The target is a DNA-binding transcriptional regulator of the MarR family from Pseudomonadota, or possibly one domain of it: MNASVTATKTSATASTAQAEPISPKGCTNFKLRQVTRLVSNHCEAHFAETGLKTTQYALLSHIVVLGPIQPSELARRMDLDLSTLSRNIQPLLAMGLVETLPGPDARSRQLQATEEGHARRKQMKATWKRAQLSLNERLGDERVQRLHALLDECAALMRGEVDPDELDGDSP

The starting design is a minibinder of 71 residues: MSLVERMIRFLQRVFRSLQRKFEAVADIRNNYWDRLSKRDRYLAHRMLAFYVWALEYVVDRINELKEIRDQ

Folding the sequences together gives this model.
């Protein structure tokens, strides 16, 4: 008497073949760098009369808001490596807009905006607002909102803070 | 001390309080990142963003009051 009926074949194949990526239609890195250059050129035209670059404004503004702050924490907040931050800080130190302070222990150092740095940031904020509003007019408010939302999602994904499944249910 | 100066000092205390809260969350992120769940990592970054917004709001109010005082 032979009972050979109960061998159930288990599918060993993962069903993820349907998730295979479609051929890329372009290089994301190239597209981001291209748009970054175009947006930067637009914004720098507004900053041309101020004597500071938009990146210098952004750095100074972070220090005004977050200081006193260690350079490593500032780099982390801005998604920069520390060497890039250190190079970018030097002009602000030289202009007297930022200063270093000793930290709580003997080896730590902190960055803080000077009174001149606070005053310069205030002057530059009006220029930044005009640049951003001009950009909003050029791109359209809705596109800017969607772009910012998408960029924020991409940043969270790249940092490992969310899974794609957590974002797929809604599109703003 | 003038009313404006009292308001400036009050907002400076608020600013320092917000800074301490920012620093507390930043310390958790910096020292415990690998032990945080993805959800806690996301929450930490949302909280840090909120405190940055609040700090910016308060510093702007302080600077406006300083202009009034100095006119």
């Amino acid at each position: 008497m032979n009972a050979s009926v109960t061998a159930t074949k288990t599918s060993a194949t993962a069903s993820t073949a349907q998730a295979e990526p479609i051929s890329p239609k372009g290089c994301t890195n190239f597209k981001l760098r291209q748009v970054t250059r175009l947006v930067s050129n637009h914004c720098e035209a507004h900053f041309a009369e101020t004597g500071l670059k938009t990146t210098q404004y952004a750095l100074l503004s972070h220090i005004v808001v977050l200081g006193p702050i260690q350079p490593s924490e500032l780099a982390r907040r801005m998604d920069l490596d520390l060497s890039t931050l250190s190079r970018n800080i030097q002009p602000l130190l030289a202009m007297g807009l930022v200063e270093t302070l000793p930290g709580p222990d003997a080896r730590s150092r902190q960055l803080q905006a000077t009174e001149e740095g606070h005053a310069r940031r205030k002057q530059m904020k009006a220029t930044w607002k005009r640049a951003q509003l001009s950009l909003n007019e050029r791109l359209g408010d809705e596109r800017v909102q969607r772009l910012h939302a998408l960029l924020d999602e991409c940043a969270a994904l790249m940092r490992g803070e969310v899974d794609p499944d957590e974002l797929d249910g809604d599109s703003p | 001390m003038s009313l404006v100066e009292r308001m400036i000092r009050f907002l400076q205390r608020v600013f320092r309080s917000l800074q301490r809260k920012f620093e507390a969350v930043a310390d958790i992120r910096n020292n415990y990142w690998d032990r945080l769940s993805k959800r806690d990592r996301y929450l930490a970054h949302r909280m840090l963003a909120f405190y940055v917004w609040a700090l910016e709001y308060v510093v702007d109010r302080i600077n406006e009051l300083k202009e009034i005082r100095d006119q």

The site centres on a target helix that carries Ser61, His62 and a hydrophobic run of Val64, Val65 and Leu66, followed by a loop of Gly67, Pro68 and Ile69. Around this patch the target is rich in charge, with Glu73, Arg76 and Arg77 in one helical stretch and Arg121, Lys122 and Lys125 in another. An acidic loop near its C-terminus adds Glu161, Val162 and Asp163.

The binder meets this surface with two helices. Each trial changes one of its residues and is compared with the working design, meaning the best sequence so far. All structures and effects on binding here come from computation, not from measurement.

The first trial, Phe22Ala, is predicted to be damaging. In the starting design, Phe22 on the binder's first helix rests against the target's Leu66. With alanine there, the binder cannot be placed on the target with confidence. A methyl group probably covers too little of the leucine to stand in for an aromatic ring, and the starting sequence remains the working design.

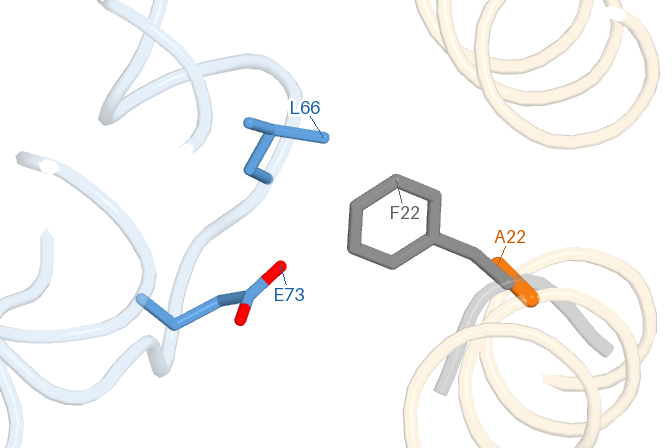
Phe22Ala laid onto the earlier design's pose, with the old side chain in gray, the new one in orange, and the target's Leu66 and Glu73 in blue. Here and below, any dashes link polar atoms that lie close in one sampled model; the text goes by what most predictions agree on, which may be fewer bonds.

Gln19Asn, about a turn back along the same helix, is also predicted to be damaging. The binder's Gln19 forms a hydrogen bond to the backbone of the target's Gly67, while the variant has no reliable bound structure. Asparagine offers the same amide on a side chain one carbon shorter, so reach is the likely problem: a backbone partner has little freedom to move closer. Gln19 stays.

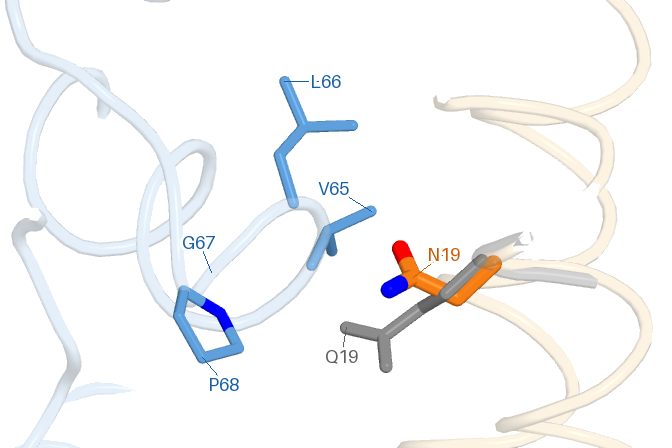
Gln19Asn overlaid on the earlier pose, beside the target's Val65, Leu66, Gly67 and Pro68.

Phe22Tyr is predicted to be strongly advantageous. The ring keeps its contact with the target's Leu66 and now lies against Arg77 too. Tyrosine plausibly suits this border between greasy and charged surface, since its ring can cover the leucine while its hydroxyl faces polar surroundings.

Contacts shift elsewhere as well. The binder's Gln19 gains a hydrogen bond to the backbone of the target's Val65, and its Lys38 and Val52 settle against the target's Glu161 and Leu66, respectively. Meanwhile, binder Asn30 loses its hydrogen bond to target Arg76, and binder Glu56 loses its salt bridges to target Arg121 and Lys125. The benefit may therefore reflect a small reseating of the whole binder. Tyr22 enters the working design.

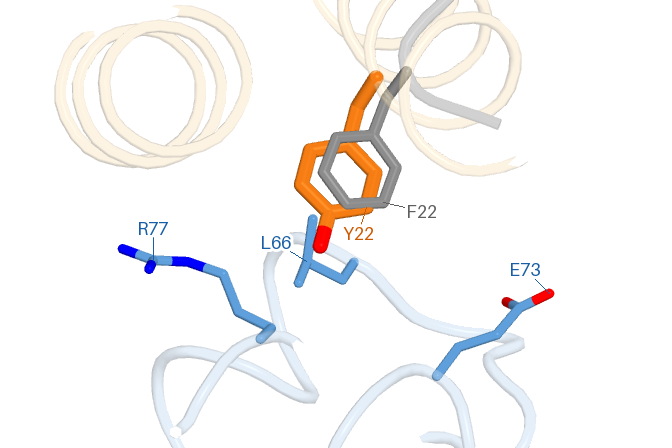
Phe22Tyr with the target's Leu66, Glu73 and Arg77.

On the binder's second helix, Glu56Phe is predicted to be advantageous. The glutamate, now without its salt bridges, hydrogen bonds to the target's Ser61 and touches Val65. Phenylalanine gives up that bond and lies across Ser61, His62 and Val65, and the binder's Val59 also comes into contact with Val65. Burying a ring beside a valine probably costs less than stripping water from a carboxylate that has no opposite charge to pair with. Phe56 is carried forward alongside Tyr22.

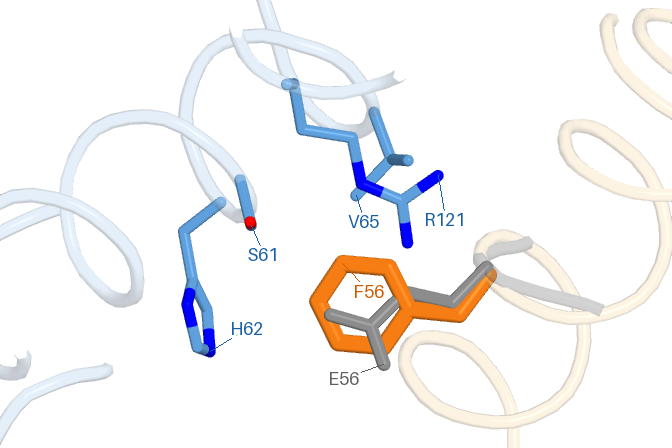
Glu56Phe with the target's Ser61, His62, Val65 and Arg121.

Lys38Arg is predicted to be tolerated, leaving binding about the same. From the second helix, Lys38 leans on the target's Glu161 and Val162 and forms a salt bridge with Asp163. Arginine preserves all of this and adds a hydrogen bond to the backbone of Gly160, although elsewhere the binder's Arg61 ends up near the like charge of the target's Lys125. Either positive side chain seems to suit the acidic loop, and an extra hydrogen bond need not bring a net gain. The working design keeps lysine.

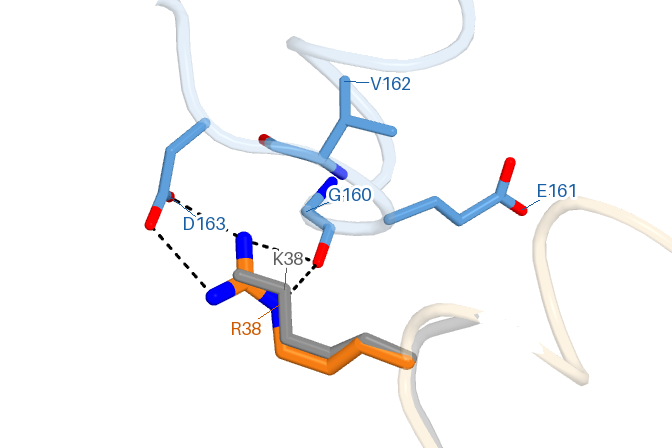
Lys38Arg beside the target's Gly160, Glu161, Val162 and Asp163.

The replacement Leu55Ile is predicted to be severely damaging. Leu55, on the second helix, sits against the target's Val65, and the isoleucine variant yields no dependable model of the complex. The two side chains have the same atoms, but isoleucine branches right next to the backbone. That may spoil the fit against the valine, and it is also somewhat less favorable in a helix. Leu55 is retained.

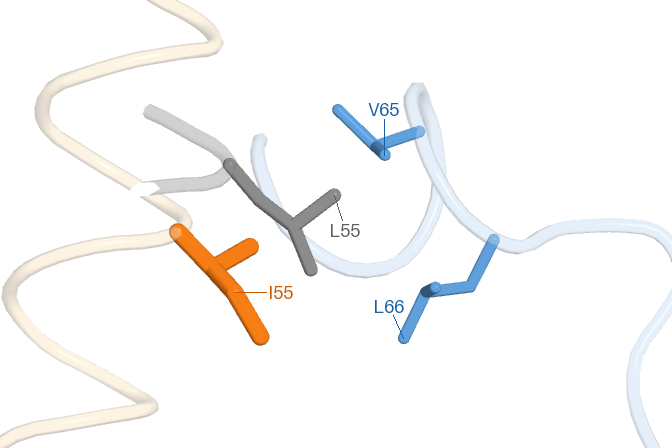
Leu55Ile with the target's Val65 and Leu66.

Phe56Ala, too, is predicted to be very damaging. Where the ring spans the target's Ser61, His62 and Val65, alanine only grazes Val65 and Arg121. The binder also loses the hydrogen bond from Gln19 to the target's Val65 backbone, along with Val59's contact with that residue. This suggests that the ring both covers its own patch and helps seat other parts of the binder. Phe56 stays.

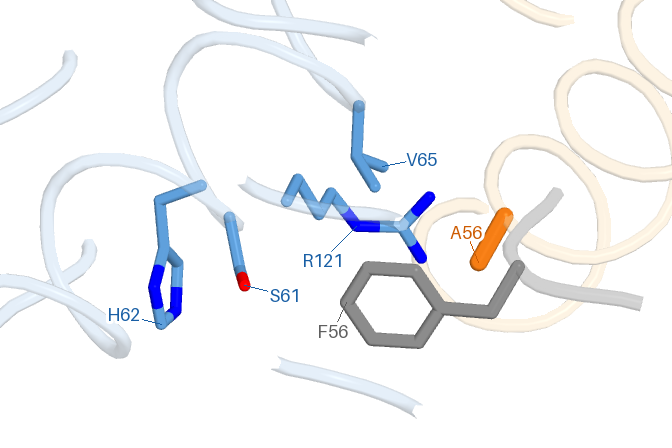
Phe56Ala with the target's Ser61, His62, Val65 and Arg121.

Reversing a charge on the second helix with Arg41Asp is predicted to be highly damaging. Arg41 makes only glancing contact with the target's Glu161, yet with aspartate the binder's placement becomes uncertain. Direct contacts do not explain so large an effect. One possibility is repulsion from the target's acidic loop, since charges act at a distance; another is that aspartate weakens the helix. The arginine is kept.

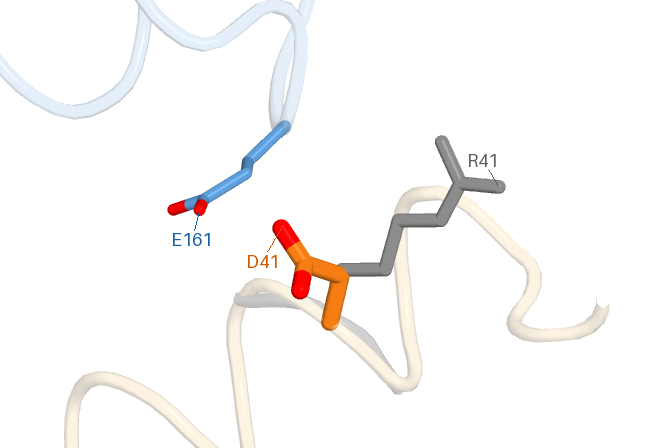
Arg41Asp laid onto the earlier pose, near the target's Glu161.

Phe56Trp is predicted to be severely damaging. Phenylalanine's fit over the target's Ser61, His62 and Val65 gives way to a complex with no well-defined arrangement. Tryptophan is also aromatic, but its double ring may be too bulky for the space. Taken with the glutamate and alanine variants, this points to a need for a nonpolar side chain of a particular size, and the working design holds on to Phe56.

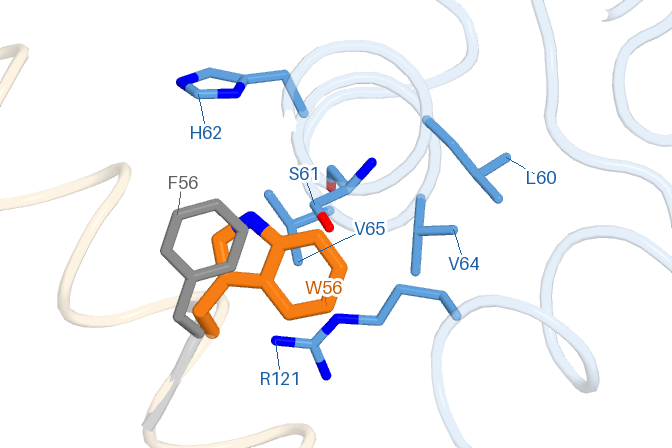
Phe56Trp overlaid on the earlier pose, among the target's Leu60, Ser61, His62, Val64, Val65 and Arg121.

Back on the first helix, Glu23Phe is predicted to be advantageous. Glu23 has no lasting contact with the target, whereas phenylalanine reaches the target's Leu66 and Ile69. The gain most likely comes from burying more nonpolar surface, extending the hydrophobic contact from the target's helix onto the adjoining loop. Phe23 joins Tyr22 and Phe56 in the working design.

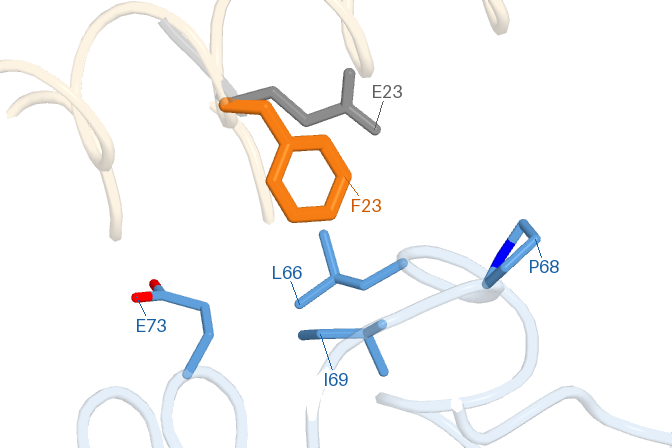
Glu23Phe with the target's Leu66, Pro68, Ile69 and Glu73.

Tyr22Phe, which restores the starting residue, is predicted to be strongly damaging. In the current working design, Tyr22 touches the target's Leu66 and Glu73 and forms a hydrogen bond to Glu73. Without the hydroxyl, no convincing bound structure emerges. Because that group is the only difference between the two residues, the trial isolates its importance, and the bond to Glu73 is a likely part of the reason. Tyrosine remains.

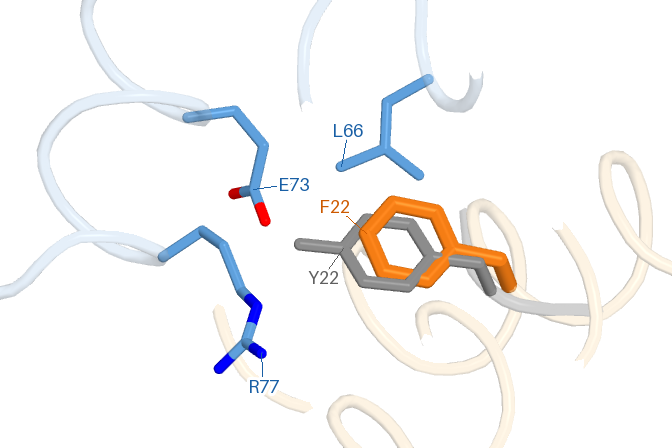
Tyr22Phe laid onto the earlier pose, with the target's Leu66, Glu73 and Arg77.

Trimming the same position with Tyr22Ala is likewise predicted to be very damaging. Alanine has neither the ring that covers the target's Leu66 nor the hydroxyl that bonds to Glu73, and the variant cannot be positioned reliably. This agrees with the earlier alanine trial here, and suggests that the neighboring Phe23 cannot make up for the loss even though it also contacts Leu66. The replacement is dropped.

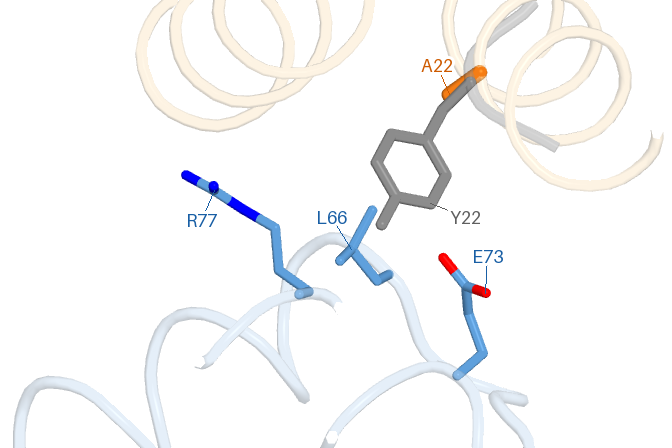
Tyr22Ala overlaid on the earlier pose, with the target's Leu66, Glu73 and Arg77.

Val52Glu, on the second helix, is predicted to be damaging. The valine nestles against the target's Leu66 and Arg77. Glutamate instead touches and hydrogen bonds to His62 and forms a salt bridge with Arg77, but it leaves Leu66, and the binder's Tyr22 loses its packing against the target's Glu73. The new polar bonds apparently fail to repay the lost nonpolar contact and the cost of partly burying a charge. Val52 stays.

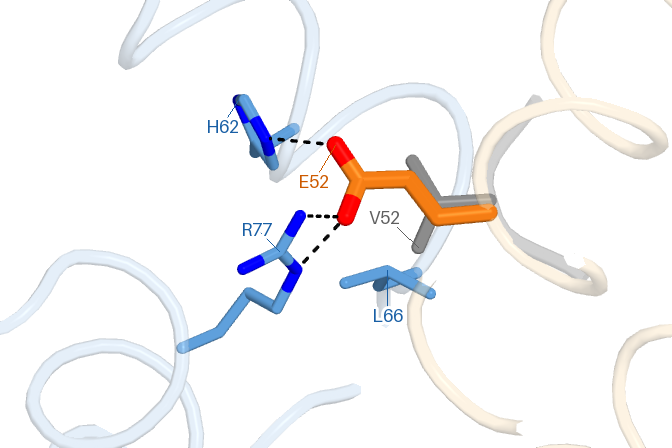
Val52Glu with the target's His62, Leu66 and Arg77.

Asn30Tyr is predicted to be damaging as well. From the first helix, Asn30 hydrogen bonds to the target's Glu73 and rests on Arg76, and tyrosine keeps only the Arg76 contact. Glu73 also loses its hydrogen bond and packing with the binder's Tyr22, and its salt bridge with the binder's Arg29. That arginine pairs with the target's Glu161 instead, close to the like charge of Arg159, which gains a hydrogen bond with the binder's His45. The larger residue seems to break up the network around Glu73 without adequate compensation, so Asn30 is kept.

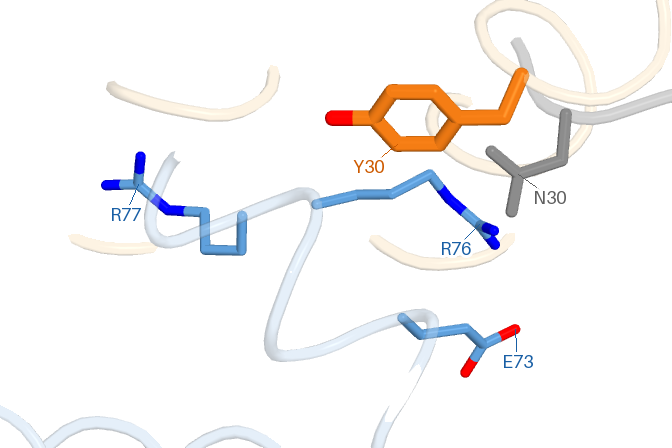
Asn30Tyr with the target's Glu73, Arg76 and Arg77.

Tyr22Gln is predicted to be severely damaging. Tyrosine engages both Leu66 and Glu73 on the target, while the glutamine variant leaves the binding arrangement unresolved. Glutamine can donate a hydrogen bond, but it is shorter and more flexible and has no ring to lay over the leucine. The position appears to need the ring and the hydroxyl together, and Tyr22 is retained.

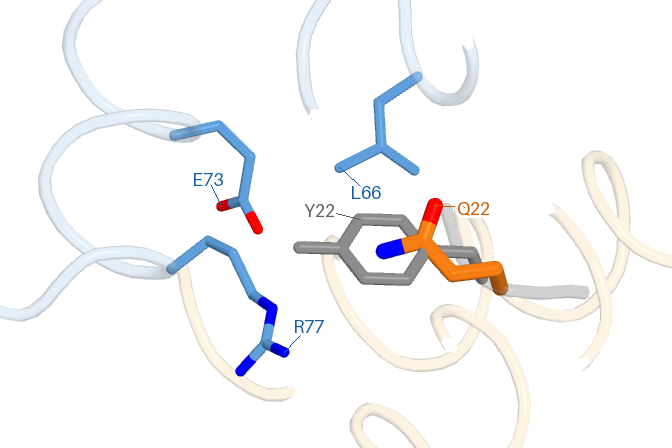
Tyr22Gln laid onto the earlier pose, with the target's Leu66, Glu73 and Arg77.

The best design overall is Phe22Tyr + Glu23Phe + Glu56Phe. It is predicted to bind far better than the starting design, and its interface is modelled with confidence.

Its sequence is: MSLVERMIRFLQRVFRSLQRKYFAVADIRNNYWDRLSKRDRYLAHRMLAFYVWALFYVVDRINELKEIRDQ

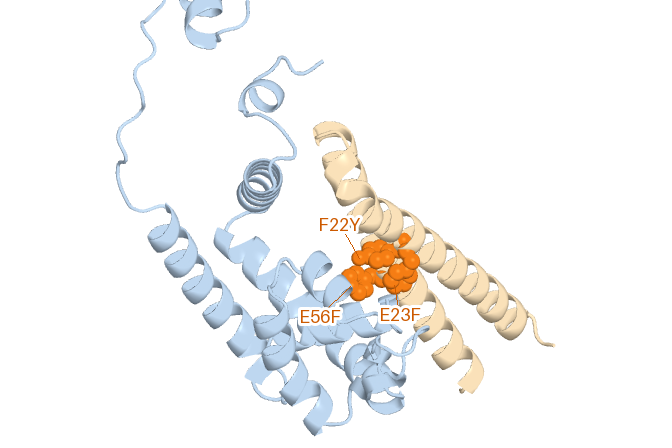
The whole final complex, with the target in pale blue, the binder in pale orange, and the side chains that differ from the start as orange spheres.

Against this target, the predictions favor closely fitted nonpolar cover for Val65, Leu66 and Ile69. The binder's Phe15, Leu55, Phe56 and Val59 gather around the target's Val65, while its Tyr22, Phe23 and Val52 cover Leu66, with Phe23 extending to Ile69. Shape matters within this core. Of the residues tried, position 56 does best with phenylalanine, 55 with leucine, 52 with valine and 23 with phenylalanine.

Around the core, they favor polar groups with suitable reach and charge. The binder's Gln19 bonds to the target's backbone at Val65 and Gly67, and its Tyr22, Arg29 and Asn30 converge on the target's Glu73. Facing the acidic loop, either lysine or arginine serves at binder position 38, and arginine is much preferred to aspartate at 41. The binder's Tyr42 and His45 also meet that loop, and its Asp60 and Glu67 pair with the target's basic Arg121, Lys122 and Lys125, though no trial tests these positions.

The predictions argue against removing either the ring or the hydroxyl at binder position 22, shortening Gln19, moving the branch point at 55, or putting alanine or tryptophan at 56. They also disfavor a bulky ring at 30 and a negative charge at 41, 52 or 56, even where that charge brings hydrogen bonds or a salt bridge with it.